# Side-chain changes in a minibinder for a DUF4340 domain-containing protein

Our target is a DUF4340 domain-containing protein from Gemmatimonadota.

Here is the target sequence: MYIPVRVEPFVGSPADVDYRWDSDTDILSAVVRADVTTPLPRATALELEGPDGSWLILDVRAGRISGVEVAVWPDVRTRADLAPPTSVEDATIIVGAVERGKRLAVEVDTTLAAEADGSERTIHFRLGANRETRTVRIARDLLVDLDRRDRIAGLWLLGVPPFPDEP

And here is the 70-residue minibinder we start from: MSEALKKAKKKYEDKIEALKSGTKEERKKAIRDLRYDFDDLLNNATPEQRAEYDAEYNRLKTELHELLKQ

Computed backbone of the complex, before any changes:
Amino acid sequence: MYIPVRVEPFVGSPADVDYRWDSDTDILSAVVRADVTTPLPRATALELEGPDGSWLILDVRAGRISGVEVAVWPDVRTRADLAPPTSVEDATIIVGAVERGKRLAVEVDTTLAAEADGSERTIHFRLGANRETRTVRIARDLLVDLDRRDRIAGLWLLGVPPFPDEP
Amino acid sequence: MSEALKKAKKKYEDKIEALKSGTKEERKKAIRDLRYDFDDLLNNATPEQRAEYDAEYNRLKTELHELLKQ
């Protein structure tokens, strides 16, 4: 299952990402900060569901990813040398496959493979088969891997805060 | 508490109770419905109401996700 996008040049400063942990459920939420003076359209959820029961949700507003939520974690492998590409272009990606007004959620079956660096501040999710990708920045701490056909192949969460000490 | 928030709170507390015997798909649907209902509430909220709406949204979301993990 694939999520095709259109890639547009980005001008300006990438938006901040607000993270929140829910320690009761282990849910990590990453919200792309929006200009609160402009009403936002209703979000469509792209629900990424792995055969292992993992569940990752992309919030999409006006074709743009406005948030990422790790609702059910896949197994996370520690990789001490995990790092995103050092030189990454800023881009706007437009998710093109969502019909507005017909569905509030779109289910996408895909394998989800997760890796984290030793400090768990960098987390990477690979969607589907390992394949050749390029990486773009869509928010300060949110990167997207794109395959050769401009389909989403991975997500990078950067600067993830530590899990709360209090369970 | 606004009338809109009271209605949403009641609706989802009743759904949570019913979903204790629900399927995984029913529980997932409730999580989707909660998100959309509260997105609508938050879009119409005053700045003063947003904190209360967010707090209630997150409380209900946590309860529904606990059900989903069962």

Every structure here, and every verdict on whether a change helps, hurts or preserves binding, is computed rather than measured.

## Step 1: Q49E

The Q49E variant's affinity for the target is estimated to be close to that of the current lead, our starting design. That design has no reliable placement on the target, so we have no old contacts to compare. The new glutamate, on binder helix 3, makes no lasting contact with the target, which may be why its negative charge matters so little. We keep the glutamine.

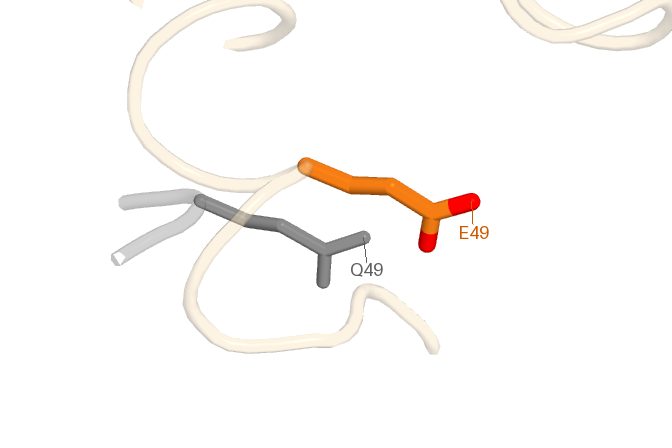
Q49E in close-up, with the old side chain gray and the new one orange; target residues are blue in these views, but here none is near enough to draw. Dashes in these pictures mark polar contacts in a single prediction; the discussion ignores those that don't recur across predictions.

## Step 2: E25Y

Relative to the current lead, E25Y is predicted to be detrimental to binding. It trades an acid on binder helix 2 for a bulky aromatic ring. Neither version settles convincingly on the target, so contacts cannot explain the loss. The glutamate stays.

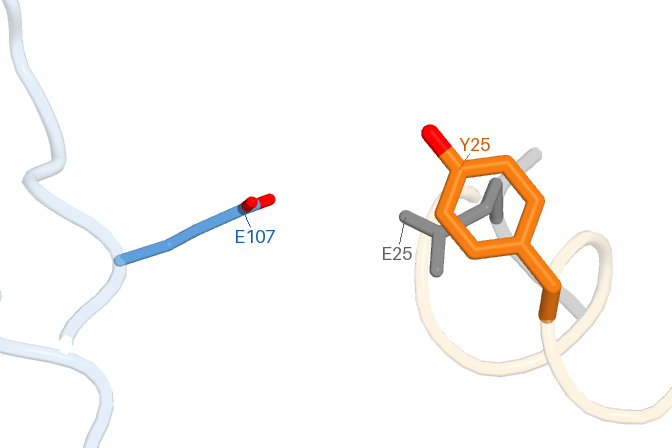
The binder's E25Y change, shown with target E107.

## Step 3: Y36V

For Y36V, the computed binding outlook is neutral. The small, branched valine on helix 2 rests against target R103, and there is a backbone hydrogen bond between the two. We can describe this arrangement, as we cannot for the current lead, but having contacts to describe does not by itself make a design better. We leave valine behind.

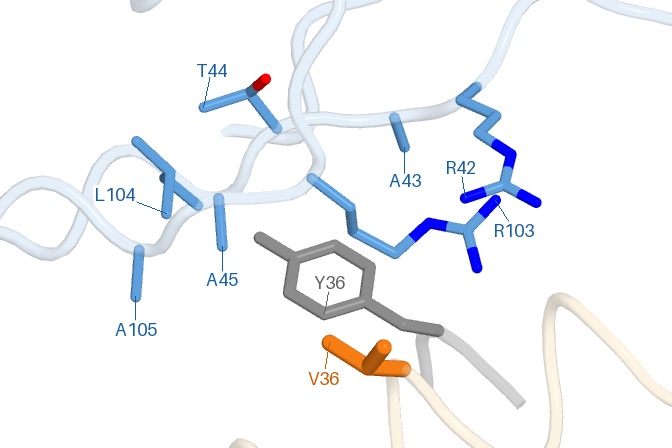
Y36V among target residues R42, A43, T44, A45, R103, L104 and A105.

## Step 4: I31L

The way I read the prediction, I31L is a loss for binding. This helix 2 change keeps the side chain's size and hydrophobic character and only moves its branch point. Shape may matter here, but with both placements uncertain I cannot point to a contact that is responsible. We retain isoleucine.

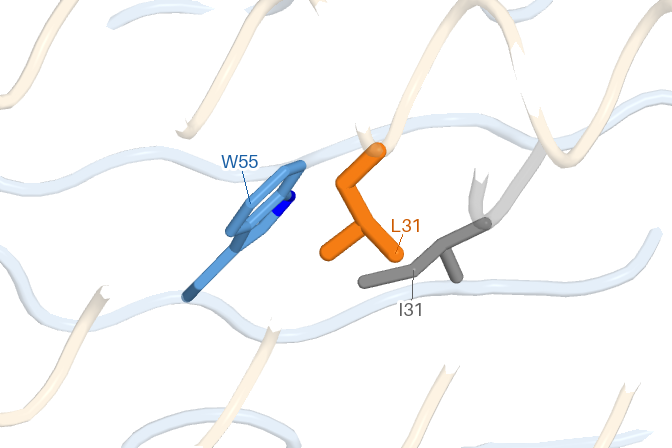
I31L on the binder, drawn with target W55.

## Step 5: K69L

Per the calculations, K69L appears to be neutral. Near the end of binder helix 3, a charged lysine becomes a leucine that leans on target V72. That is a chemically reasonable pairing of hydrophobic groups, yet it brings no clear advantage over the current lead, and we do not take it forward.

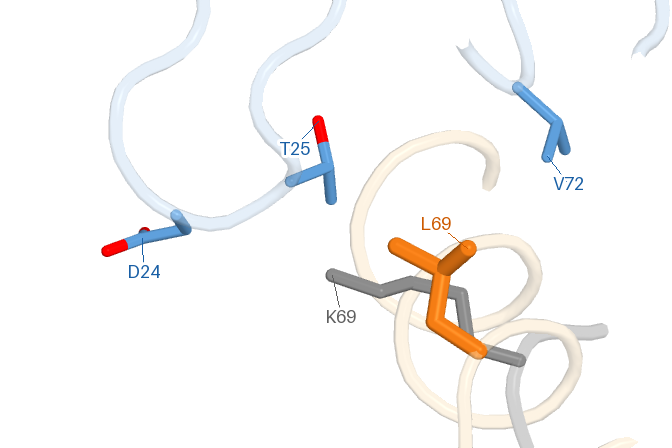
K69L alongside target D24, T25 and V72.

## Step 6: L68P

The L68P variant's estimated affinity is about the same as the current lead's. Proline usually disrupts a helix, though this close to the end of helix 3 it may have little to disrupt. The binding arrangement is unresolved both before and after, so I would not conclude that proline is harmless in a well-formed interface. Leucine remains.

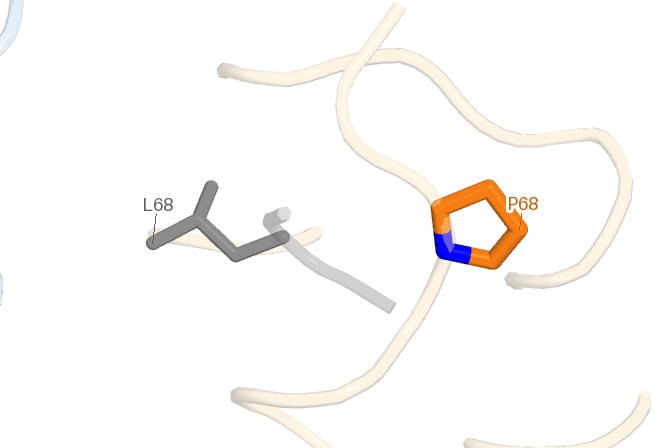
L68P, with the old binder laid onto the new pose and no target residue close enough to show.

## Step 7: N58W

Relative to the current lead, N58W is predicted to be beneficial for binding the target. With asparagine at this helix 3 position, the binder has no dependable docking arrangement. With tryptophan it has one, and the new ring lies against R20, D22, I27 and S29, all in strands of the target.

Why might that suit this patch? A broad indole ring can cover the hydrophobic side chain of target I27 while also meeting the carbon portions of its polar neighbours. Asparagine offers far less surface. We carry N58W forward as the current lead.

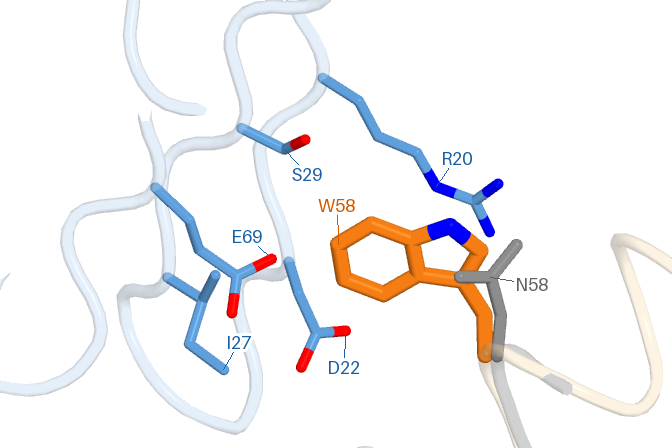
N58W with target residues R20, D22, I27, S29 and E69.

## Step 8: W58F

The predicted binding outlook for W58F is negative. Where the current lead's tryptophan spans target R20, D22, I27 and S29, phenylalanine touches only R20. One helical turn away, binder T62 also loses its contact with target T25. I infer that being aromatic is not enough, and that this site rewards the reach of the larger ring system. Tryptophan stays.

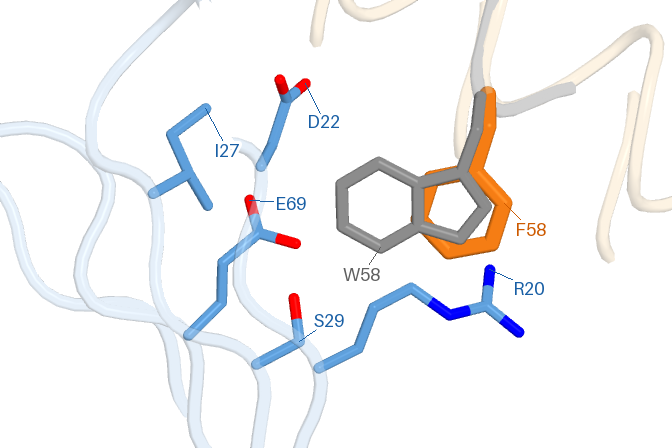
W58F beside R20, D22, I27, S29 and E69 of the target.

## Step 9: W58E

As I read the modelling, W58E is a loss for binding against the current lead. The tryptophan's packing across the target strands disappears, and the binder can no longer be placed with any certainty. This fits the idea that position 58 is an anchor, a job that a smaller, charged side chain seems unable to do. We keep W58.

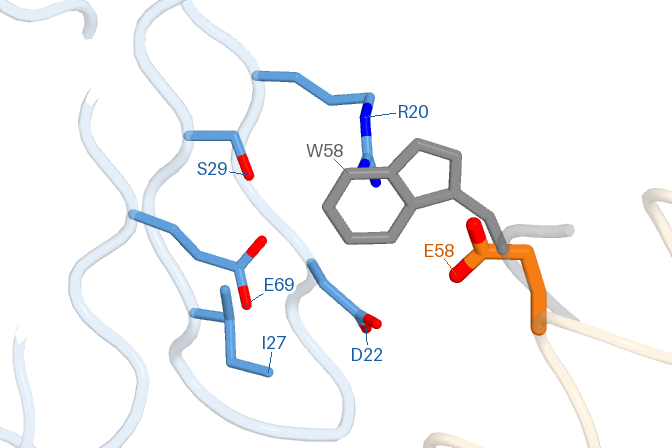
The W58E change, with target R20, D22, I27, S29 and E69 displayed.

## Step 10: Y36F

Per the calculations, Y36F appears to boost binding by a large margin. In the current lead, this helix 2 tyrosine hydrogen-bonds to target R42 and sits against R42 and L104. Phenylalanine gives up R42 and instead nestles against target R103, L104 and A105, with a backbone hydrogen bond to R103.

Notice that all we have removed is a hydroxyl group. A plausible reading is that the hydroxyl holds the ring toward target R42, and that without it the ring can settle more snugly, with no polar tip to satisfy. Y36F joins N58W in the current lead.

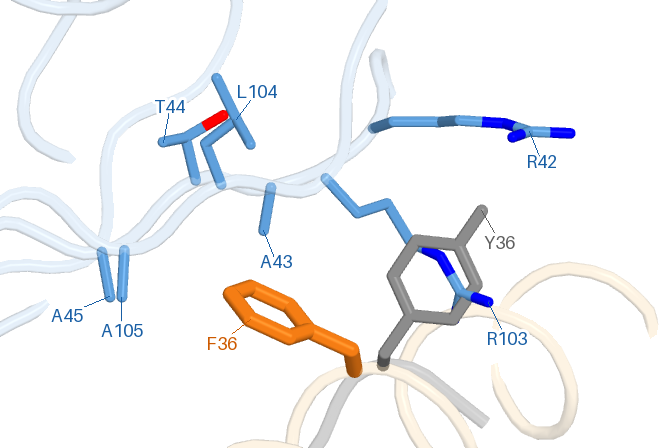
Y36F, surrounded by target R42, A43, T44, A45, R103, L104 and A105.

## Step 11: F36L

The F36L variant's affinity for the target is estimated to be far lower than that of the current lead. Leucine still touches target L104, but it loses the phenylalanine's contacts with R103 and A105, including the backbone hydrogen bond. Nearby, binder R32 leaves target A105 and gains a salt bridge with target E49, which evidently does not compensate. The flat ring seems to fill this site in a way a branched chain cannot, and we hold on to it.

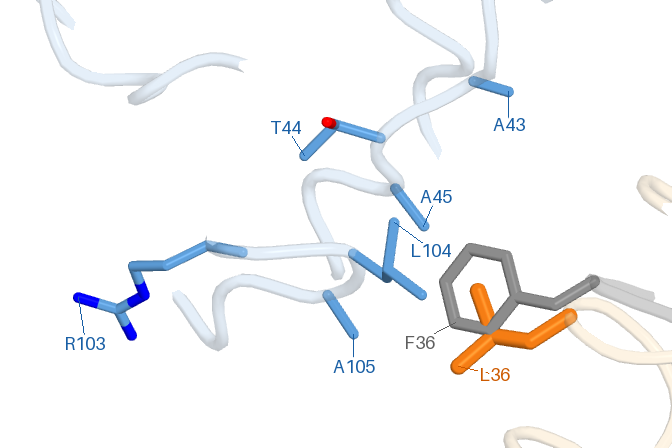
F36L with the target's A43, T44, A45, R103, L104 and A105.

## Step 12: R35M

Relative to the current lead, R35M is expected to be strongly detrimental to binding. The arginine, on binder helix 2, lies along target I57 and forms salt bridges with target D59 and E69. Methionine preserves the I57 contact but has no charge to offer those acids. Because the packing survives, the comparison suggests that the positive tip supplies much of this residue's value. Arginine is retained.

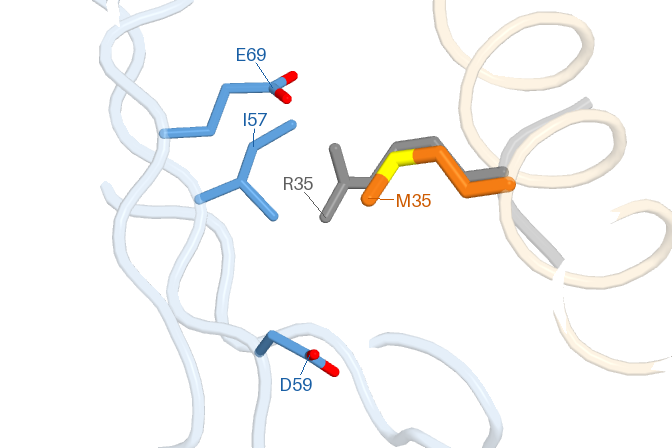
R35M next to target I57, D59 and E69.

## Step 13: F36E

For F36E, the modelled binding outlook is negative compared with the current lead. Glutamate stays against target R103 but loses L104, A105 and the backbone hydrogen bond, while binder R35 loses its salt bridge to target D59. Again the site appears to prefer the plain aromatic ring, which we keep. The contacts do not explain why glutamate costs less than leucine.

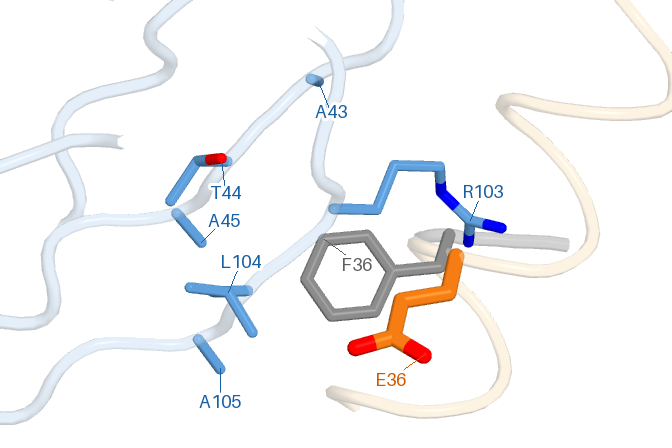
F36E, shown with target residues A43, T44, A45, R103, L104 and A105.

## Step 14: W58E, with F36 in place

The way I read this prediction, W58E is a large loss for binding when made in the current lead, which now carries F36. This time we can follow the contacts. Glutamate touches target R20 and forms a salt bridge with it, but gives up the packing against D22, I27 and S29 and brings its negative charge close to that of D22. Binder F36 also slips away from target A105.

A new salt bridge can look attractive, but beside a like charge it seems a poor trade for broad packing. Tryptophan keeps its place.

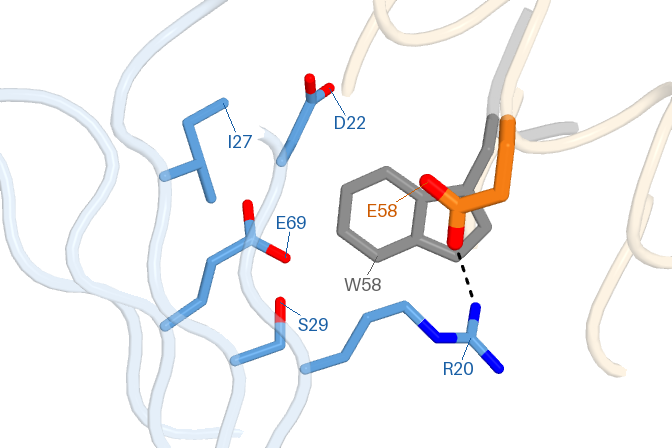
W58E in the F36 binder, with target R20, D22, I27, S29 and E69.

## Step 15: K28I

Per the modelling, K28I appears to compromise binding severely. In the current lead, this helix 2 lysine pairs with target E49 in a salt bridge and rests against target W55. With isoleucine, the whole binder's placement becomes uncertain. Lysine probably suits the spot because it combines a long carbon chain with a charged end, and isoleucine has neither that reach nor that charge. We stay with lysine.

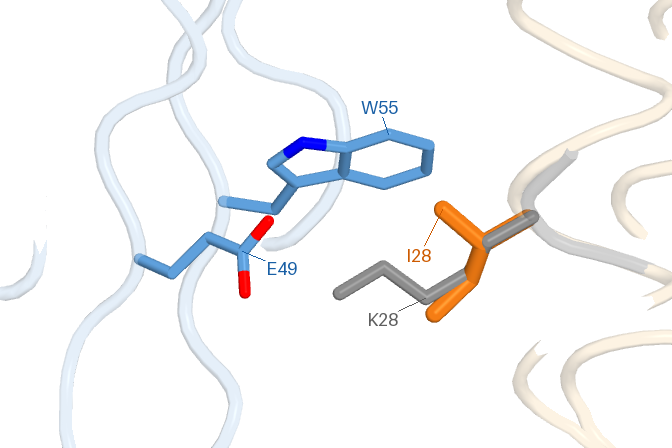
The K28I variant laid onto the earlier design's pose, with target E49 and W55.

## Step 16: R32M

The R32M variant's affinity for the target is estimated to be far higher than that of the current lead. The arginine on helix 2 makes salt bridges with target E47 and E107 and touches A105. Methionine gives these up and lies against target E47, W55 and I57. Farther along the helix, binder F36 and D39 both gain contact with target A43.

My inference is that a flexible, nonpolar side chain fits the hydrophobic surface of target W55 and I57 and lets the helix sit closer. Salt bridges must repay the cost of taking charges out of water, and these may not earn much. So the same substitution has opposite predicted effects at positions 32 and 35, just one turn apart. R32M enters the current lead.

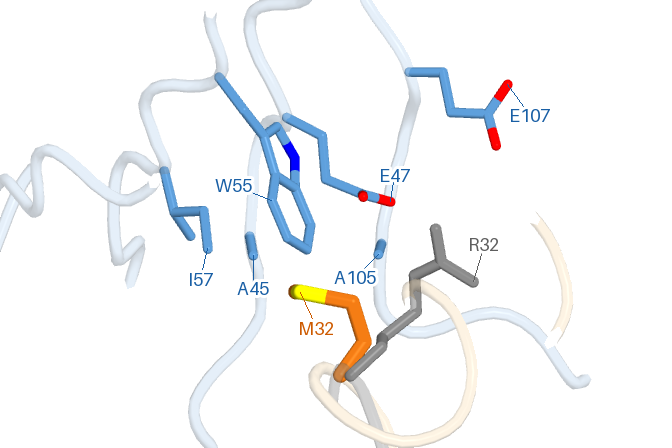
R32M amid target A45, E47, W55, I57, A105 and E107.

## Step 17: R35A

Relative to the current lead, R35A is predicted to be detrimental to binding. Alanine loses the arginine's salt bridges to target D59 and E69 as well as its packing against I57, and finds no stable partner of its own. Together with R35M, this points to a need for a long, positively charged side chain. The penalty is less dramatic than methionine's, but the backgrounds differ, so we cannot rank the two directly. R35 stays.

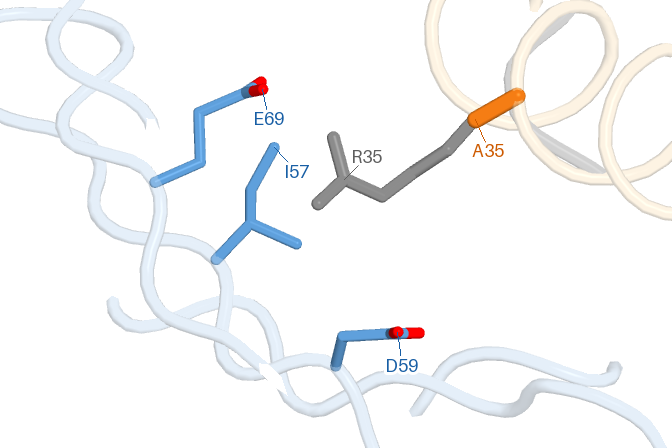
R35A with I57, D59 and E69 of the target.

## The design with R32M/Y36F/N58W

The best design of the series carries R32M/Y36F/N58W. It is predicted to bind far better than the start, and its interface is modelled with confidence.

Here is its sequence: MSEALKKAKKKYEDKIEALKSGTKEERKKAIMDLRFDFDDLLNNATPEQRAEYDAEYWRLKTELHELLKQ

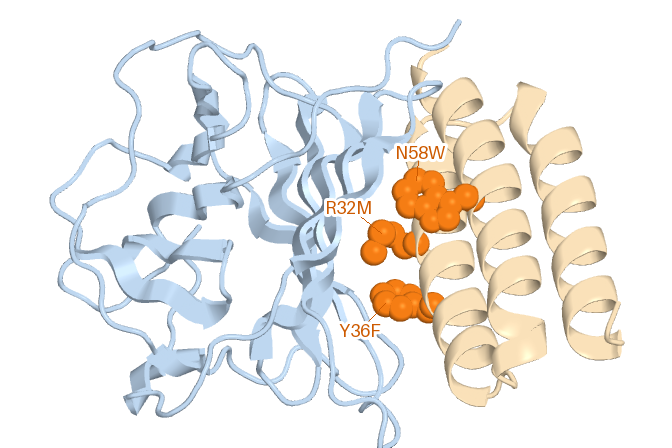
The whole final complex, with the target pale blue, the binder pale orange and the side chains changed by R32M/Y36F/N58W as orange spheres.

So what does this target want from a binder? On helix 2, the predictions favor nonpolar packing combined with well-placed positive charges. Methionine at 32 covers target W55 and I57. Phenylalanine at 36 ends up against target A43, T44, A45, L104 and A105, with R103 no longer among its contacts. Lysine at 28 pairs with target E49, and arginine at 35 with target D59 and E69. Isoleucine at 31, preferred over leucine early on, also meets target W55.

On helix 3, they favor a large aromatic anchor, tryptophan at 58, across target R20, D22, I27 and S29. Around it, binder D54 and K61 form salt bridges with target R20 and E69 respectively, while binder T62 and H65 touch target T25, though no step tests these supporting positions.

The predictions argue against shrinking the side chain at 58, replacing the phenyl ring at 36 or adding a hydroxyl to it, putting an acid at either site, and removing the positive charge at 28 or 35. At 32, they favor hydrophobic packing even at the price of salt bridges.